A nanobody against a plasmid stabilization protein

The target is a plasmid stabilization protein from Gammaproteobacteria. The site combines its N-terminal strand with the neighbouring helices, offering the nanobody a mixture of backbone groups, hydrophobic side chains and charged residues.

Target sequence: MNIVIADSARLTLLETKAYYNQEQPGLGYDFVQEFINALGRIQTQPEAWTPLSKRTRRCLMKRFPYSIIFRIQKTHNQIQIIDLMHQKRQPKTY

Starting nanobody sequence: EVQLVESGGGLVQPGRSLTLSCAASGFTIKFKTMGWYRQAPGKQRELVAAILVGVTTYADSVKGRFTISRDNAKNSIYLQMNSLRPEDTALYYCALGEELFLVLPEGTINYWGQGTQVTVSS

Predicted structure:
Amino acid sequence: MNIVIADSARLTLLETKAYYNQEQPGLGYDFVQEFINALGRIQTQPEAWTPLSKRTRRCLMKRFPYSIIFRIQKTHNQIQIIDLMHQKRQPKTY
Amino acid sequence: EVQLVESGGGLVQPGRSLTLSCAASGFTIKFKTMGWYRQAPGKQRELVAAILVGVTTYADSVKGRFTISRDNAKNSIYLQMNSLRPEDTALYYCALGEELFLVLPEGTINYWGQGTQVTVSS
Repeated sequence: MNIVIADSARLTLLETKAYYNQEQPGLGYDFVQEFINALGRIQTQPEAWTPLSKRTRRCLMKRFPYSIIFRIQKTHNQIQIIDLMHQKRQPKTY
Repeated sequence: EVQLVESGGGLVQPGRSLTLSCAASGFTIKFKTMGWYRQAPGKQRELVAAILVGVTTYADSVKGRFTISRDNAKNSIYLQMNSLRPEDTALYYCALGEELFLVLPEGTINYWGQGTQVTVSS
């Protein structure tokens, strides 16, 4: 299954990378590496992750306080990354 | 100066295999989305495959037959093409895209190689 990152999620990722690079040089690249590693795990077993709603699932990142929110679009044989949610932020409805 | 140099194209019979290579210079591929496009005569250029770290994307027409890979030490990406068909005949381009596009839309391509011809003919 191919992975597609929604434009809004991609922009959030770029902002989060910039935030961590300001906190510590190179940390934003570590964040991106861990995010892409998590996408690899999602791609390997898309249905192994905790449902957040009937159509969405979440994957917790290992080193960072973020959850990757995604949906499986079986009719298009793809996985859509729809959001990146900070664990202490008020949950959005998906 | 960013350069992408493709190699490995040629004339092959249907059902055979080829491996395309793209050597990159002027940047490090480790965190870049790179991929392969192809353009058959009279057709629009289409994405074949893309790779970012360990995450891969394939066009439906090549899925299961083609494999994209990368070698960070050689700063190169590869396309293993198995079970080649006459419809795979095209000019194949290496491409470097904008950050975090996994599908690698053509409008996000910053640099193109010159292309390597693959011809599949009985």

Every structure and outcome here is a computed prediction, and none has been checked by experiment. Residues are numbered sequentially along each chain, without an antibody numbering scheme. All mutations are in the binder, and each variant is made from and compared with the baseline, the best design up to that point.

Y58T, in CDR2, leaves predicted binding essentially unchanged. Tyrosine and threonine both hydrogen-bond to target N2 through their backbone, which probably explains why the aromatic ring is dispensable. The starting design remains the baseline.

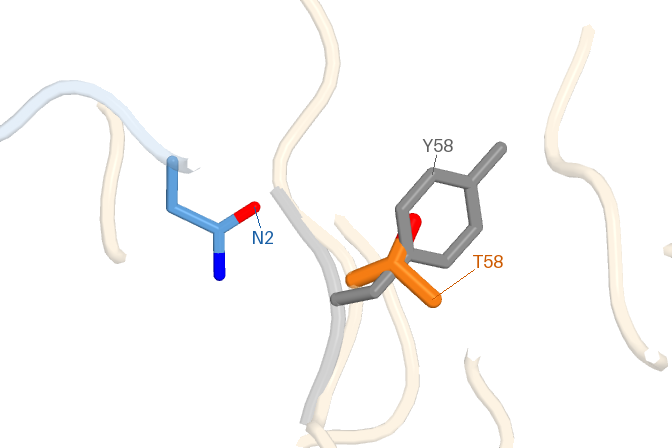
Y58T beside target N2, with the old side chain in gray, the new one in orange and the target in blue. Only one of the repeated predictions is pictured each time, with dashes for its possible hydrogen bonds; the discussion ignores those that don't recur across predictions.

Y58L+L100Q+F101Y is expected to be a much weaker binder. In the baseline, Y58 makes its backbone bond, while in CDR3 L100 lies against target R10, L13 and L14, and F101 also rests on R10. The variant cannot be placed reliably on the target, so its contacts are unknown and no single mutation can be blamed.

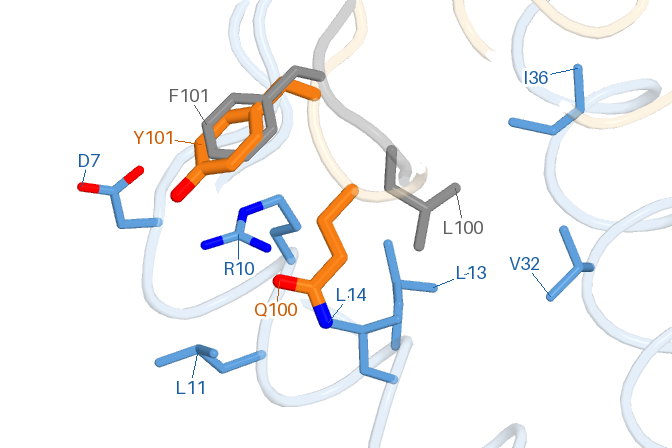
L100Q and F101Y laid onto the earlier design's pose, near target R10, L13 and L14.

With E99G, the modelled interaction gets far weaker. This CDR3 glutamate forms a salt bridge with target K17 and leans on L14, and without it no dependable pose emerges. Glycine removes both the charge and the packing surface and may also loosen the loop, any of which could contribute.

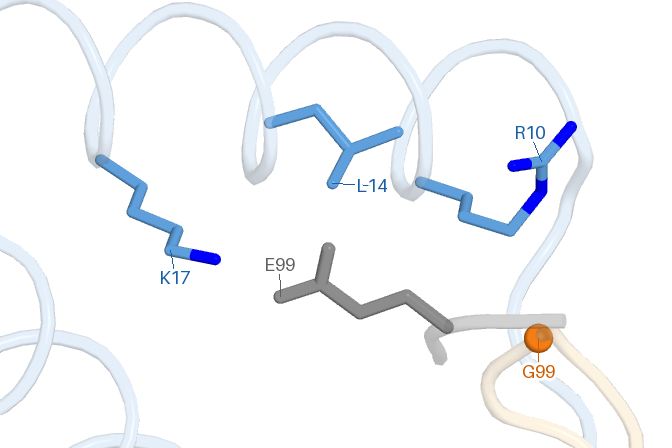
E99G superimposed on the earlier design's pose, with target R10, L14 and K17.

V53G improves predicted binding and becomes the baseline. The CDR2 valine sits against I36 on a target helix, whereas glycine only grazes it. Less contact does not explain a gain, but the loop may settle more comfortably without a branched side chain here.

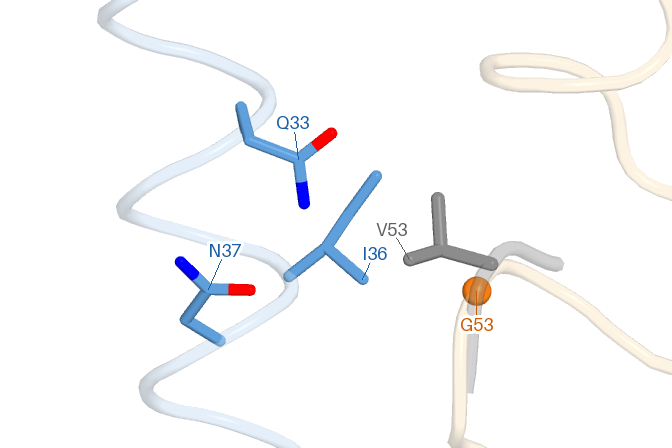
V53G facing target Q33, I36 and N37.

Predicted binding is sharply reduced by L102G. The CDR3 leucine covers I3 and I5 on the target strand, which glycine hardly reaches. The effect spreads along the loop: binder E98 loses its salt bridge to target R10, and binder E99 loses its backbone bond to R10 and its contact with L14, although binder L100 picks up target V32. A hydrophobic side chain at 102 seems to help seat the loop as a whole.

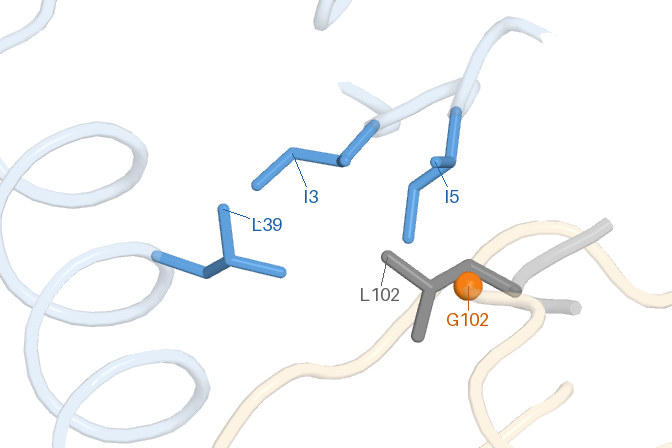
L102G with target I3, I5 and L39.

V55L+L100W+L102H makes the modelled interaction much weaker. In the baseline, V55 of CDR2 touches target I3 and L39, L100 lies along the helix carrying target L13 and L14, and L102 meets the strand. The variant has no trustworthy pose. Larger or more polar side chains may fit this surface poorly, but their effects cannot be separated.

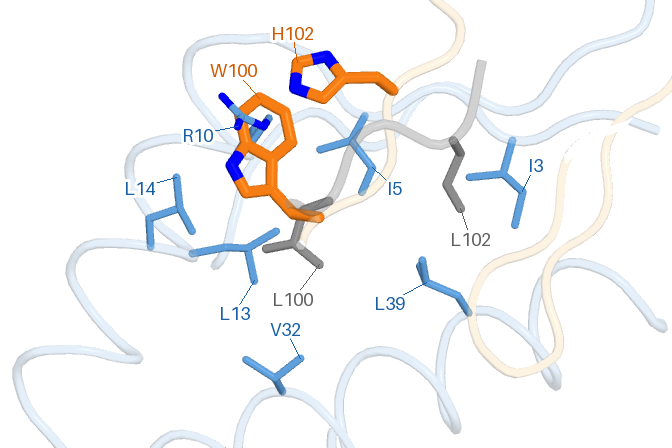
L100W and L102H placed on the earlier design's pose, among target I3, I5, L13, L14 and L39.

For E98R+L100G+L102I, predicted binding is about the same, and the baseline stays. R98 finds no lasting partner in place of the glutamate's salt bridge to target R10, G100 gives up nearly all the leucine's packing, and binder E99 loses its backbone bond to R10. I102 keeps a hydrophobic footing on target I5 and L39. Either the lost contacts matter little or the mutations offset one another.

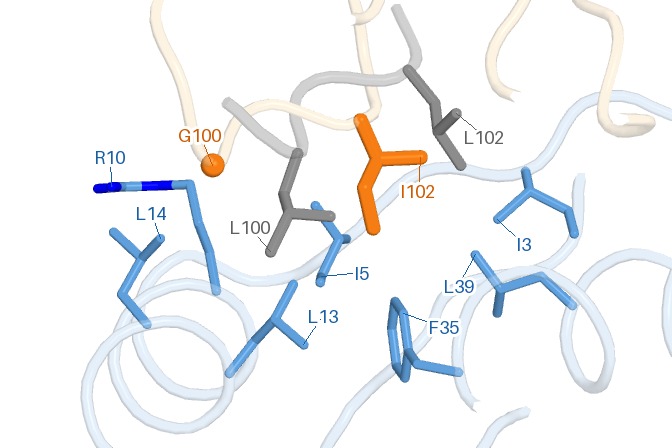
L102I and L100G with target I3, I5, R10, L13, L14 and L39.

V103E is expected to give a much stronger binder, and it joins V53G in the baseline. Both valine and glutamate at this CDR3 position rest against V4 on the target strand. Around target R10, binder L100 gains a backbone hydrogen bond, while E98 loses its salt bridge and E99 its backbone bond. Glutamate may suit a partly exposed position, packing with its stem and leaving its charge in solvent, but the contacts do not account for so large a gain.

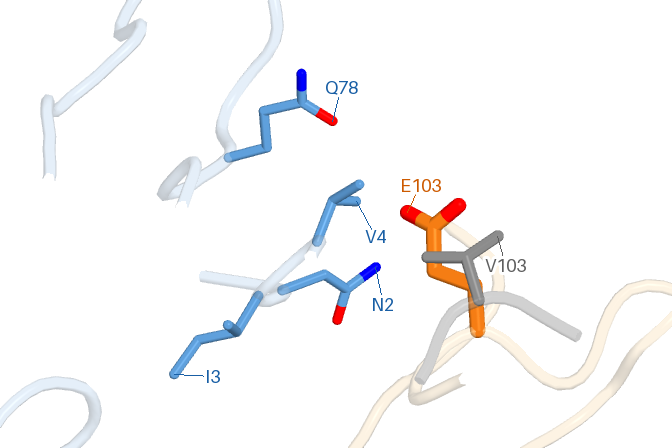
V103E alongside target N2, I3, V4 and Q78.

F31L, in CDR1, makes no appreciable difference to predicted binding and is not kept. Leucine reaches target Y29 and Q33 just as phenylalanine does, although binder E103 slips off target V4. This helical patch does not appear to need an aromatic ring.

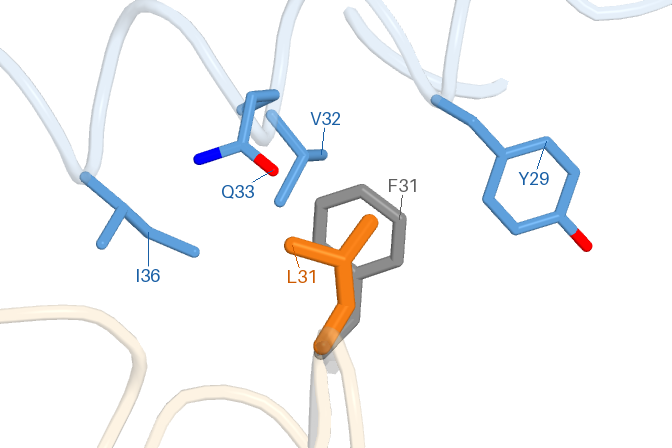
F31L opposite target Y29, V32, Q33 and I36.

The modelled interaction gets far weaker with K30T+F101Y+E103Y. T30 in CDR1 loses the lysine's marginal contact with target Q33. Y101 stays on target R10 and adds a hydrogen bond to it, and Y103 still meets target V4. Elsewhere, binder E99 gains packing against target K17, and binder L100 loses its backbone bond to target R10. Removing the favorable E103 is a plausible cause, though it is not isolated here.

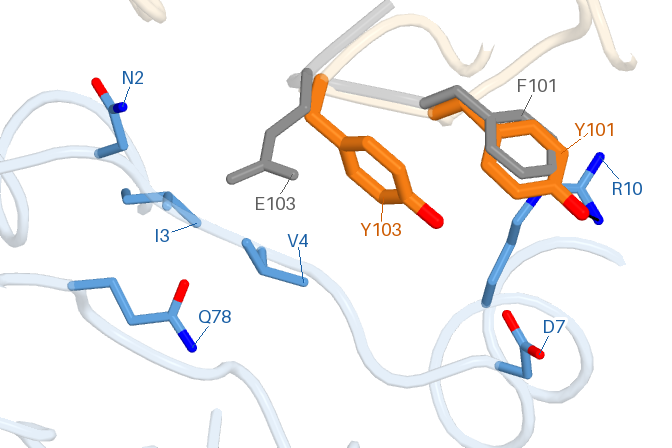
F101Y and E103Y near target V4, D7 and R10.

F31N+Y58L+F101L reduces predicted binding. N31 touches target I36 instead of Y29 and Q33, while L58 preserves the backbone bond to target N2 and L101 remains on target R10. Binder E99 even adds a backbone bond to R10 and packing on target K17. The cost could lie in the polar residue at 31 or the missing ring at 101, but the combination leaves that open.

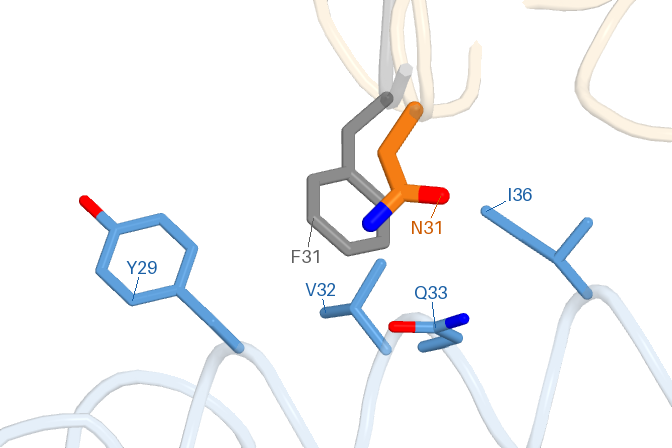
F31N with target Y29, V32, Q33 and I36.

K30R+L100P+F101N is predicted to be a far weaker binder. R30 gains a hydrogen bond to target Q33, and N101 still contacts target R10. P100 holds on to target L13 but loses L14 and the backbone bond to R10. The salt bridge from binder E99 to target K17 also goes, as does the contact of binder L102 with target I5. Proline restricts the backbone and could distort CDR3, although the other mutations may share responsibility.

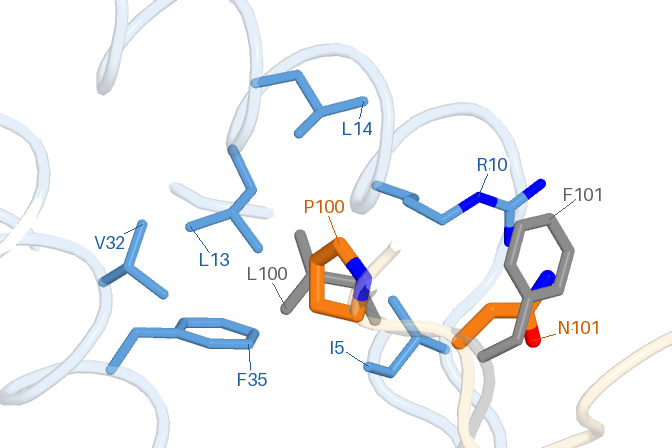
L100P and F101N among target I5, R10, L13 and L14.

With F31I, predicted binding holds level, so phenylalanine stays. Isoleucine retains target Y29 and Q33 and reaches I36 as well, with no evident benefit from the extra contact. Like leucine, it suggests that hydrophobic bulk matters more here than exact shape.

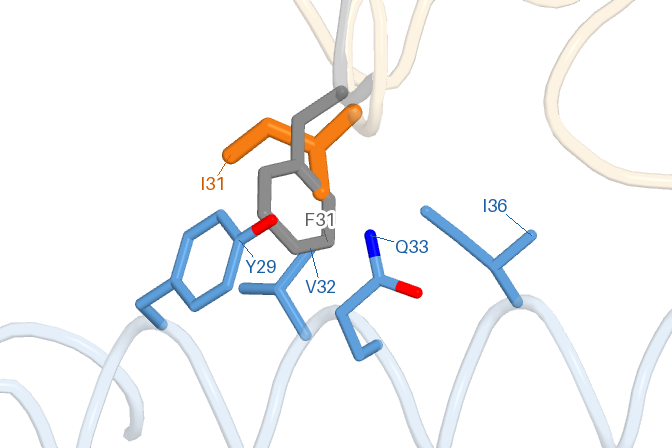
F31I beside target Y29, V32, Q33 and I36.

T57N+L100G+L102I makes the modelled interaction stronger, and all three mutations are carried forward. Where T57 in CDR2 touches only target N2, asparagine also contacts I3 and hydrogen-bonds to its backbone. G100 gives up the leucine's packing and backbone bond, merely brushing target I5, R10 and L14, and I102 keeps target I5 but not I3. Binder E103 gains a hydrogen bond to the backbone of target I5, and binder E99 now lies against target K17.

The new bonds to the strand are an attractive explanation, since exposed backbone groups welcome polar partners. However, the earlier neutral variant containing L100G+L102I also carries E98R and lacks E103, so the comparison does not single out T57N.

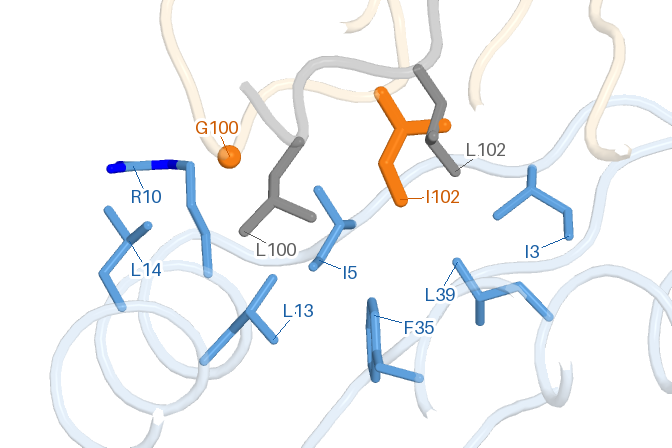
L100G and L102I near target I3, I5, R10, L13 and L14.

Predicted binding is reduced by G53T. Threonine makes only glancing contact with target I36 and N37, adding little to what glycine offers. Target R10 gains a backbone bond from binder G100 and a salt bridge from binder E103, so the contacts alone do not explain the decline. Both valine and threonine fare worse than glycine, which suggests that a beta-branched residue suits this part of CDR2 poorly.

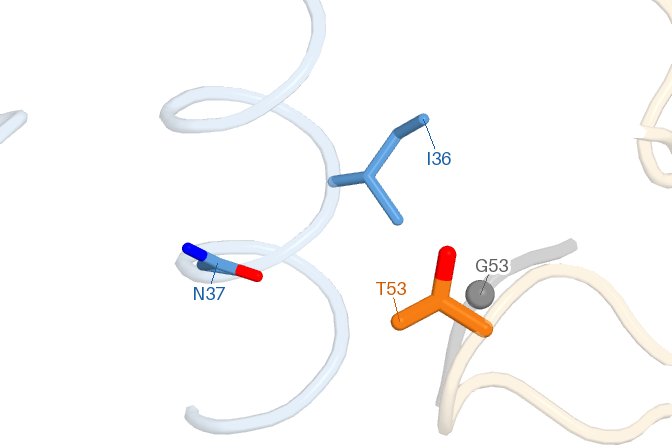
G53T next to target I36 and N37.

F101D is expected to give a much weaker binder. Phenylalanine rests on target R10, whereas aspartate makes no stable target contact despite its complementary charge. The pose shifts, taking binder F31 off target Y29 and costing binder E99 its packing on target L14 and K17. The arginine seems to serve here as a surface to pack against, a role that a short carboxylate cannot readily exploit.

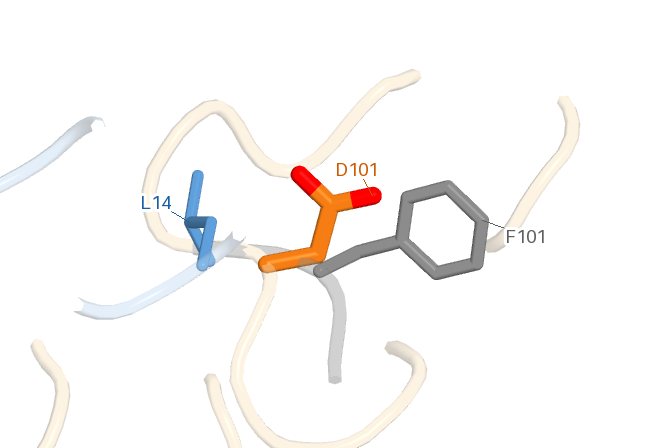
F101D and target L14, with the old binder laid onto the new pose.

F31Y leaves the modelled interaction about as strong as before and is not adopted. Tyrosine keeps the contact with target Q33 but loses Y29, again suggesting some latitude among large side chains at this position.

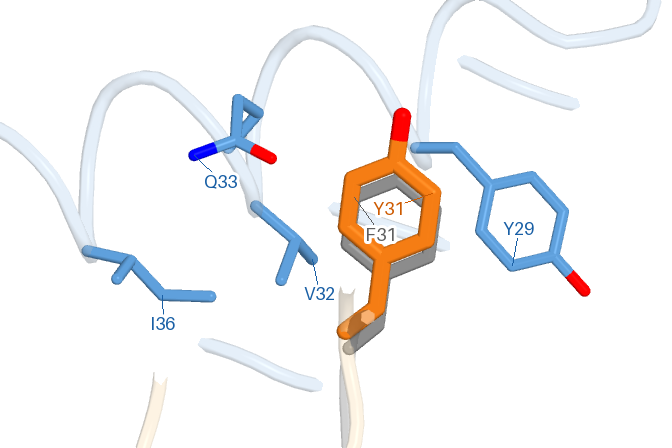
F31Y facing target Y29, V32, Q33 and I36.

Predicted binding is effectively unchanged by T56L, so the baseline keeps threonine. Either residue hydrogen-bonds to target Q43 through the CDR2 backbone, which probably makes the side chain secondary. Binder N57 loses its packing on target I3 without a clear penalty.

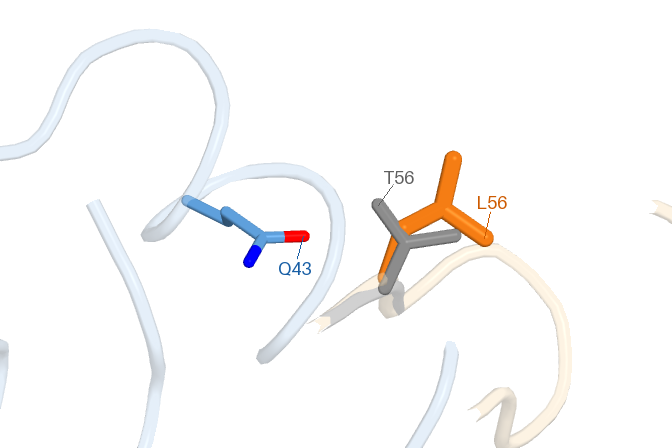
T56L beside target Q43.

The best design overall is the start plus V53G+T57N+L100G+L102I+V103E. It is expected to be a much stronger binder than the starting nanobody, and its interface is predicted with confidence.

Final nanobody sequence: EVQLVESGGGLVQPGRSLTLSCAASGFTIKFKTMGWYRQAPGKQRELVAAILGGVTNYADSVKGRFTISRDNAKNSIYLQMNSLRPEDTALYYCALGEEGFIELPEGTINYWGQGTQVTVSS

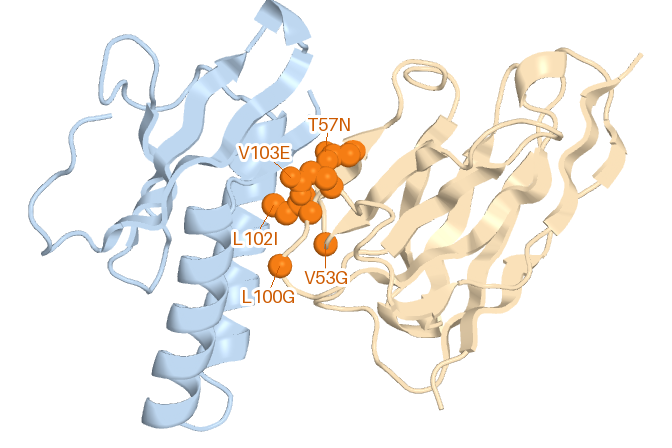
The whole final complex, with the target in pale blue, the binder in pale orange and the side chains that differ from the start as orange spheres.

The predictions favor a binder whose CDR3 spans the target's N-terminal strand and the helix that follows it. Single mutations give the clearest support to glutamate at 99 for target K17 and L14, a large packing side chain such as phenylalanine at 101 for target R10, an aliphatic residue at 102 for target I5, and glutamate at 103 beside target V4 and the I5 backbone. Leucine and isoleucine both serve at 102, and glycine is accommodated at 100, at least alongside I102.

On the CDR2 side, the favored design has glycine at 53, with hydrophobic L52 on target I36 and V55 on target I3 and L39, and N57 bonding to the strand backbone, although none of those last three is tested alone. Binder positions 56 and 58 bond through their backbone and tolerate the single substitutions tried. In CDR1, position 31 accepts phenylalanine, leucine, isoleucine or tyrosine against target Q33.

The predictions argue against stripping the side chain from 99 or 102, putting aspartate at 101, or placing a beta-branched residue at 53. Glutamine, tryptophan or proline at 100, histidine at 102, tyrosine at 103, asparagine at 31 and the other replacements of F101 also warrant caution, though they appear only in combinations and their individual costs are unknown.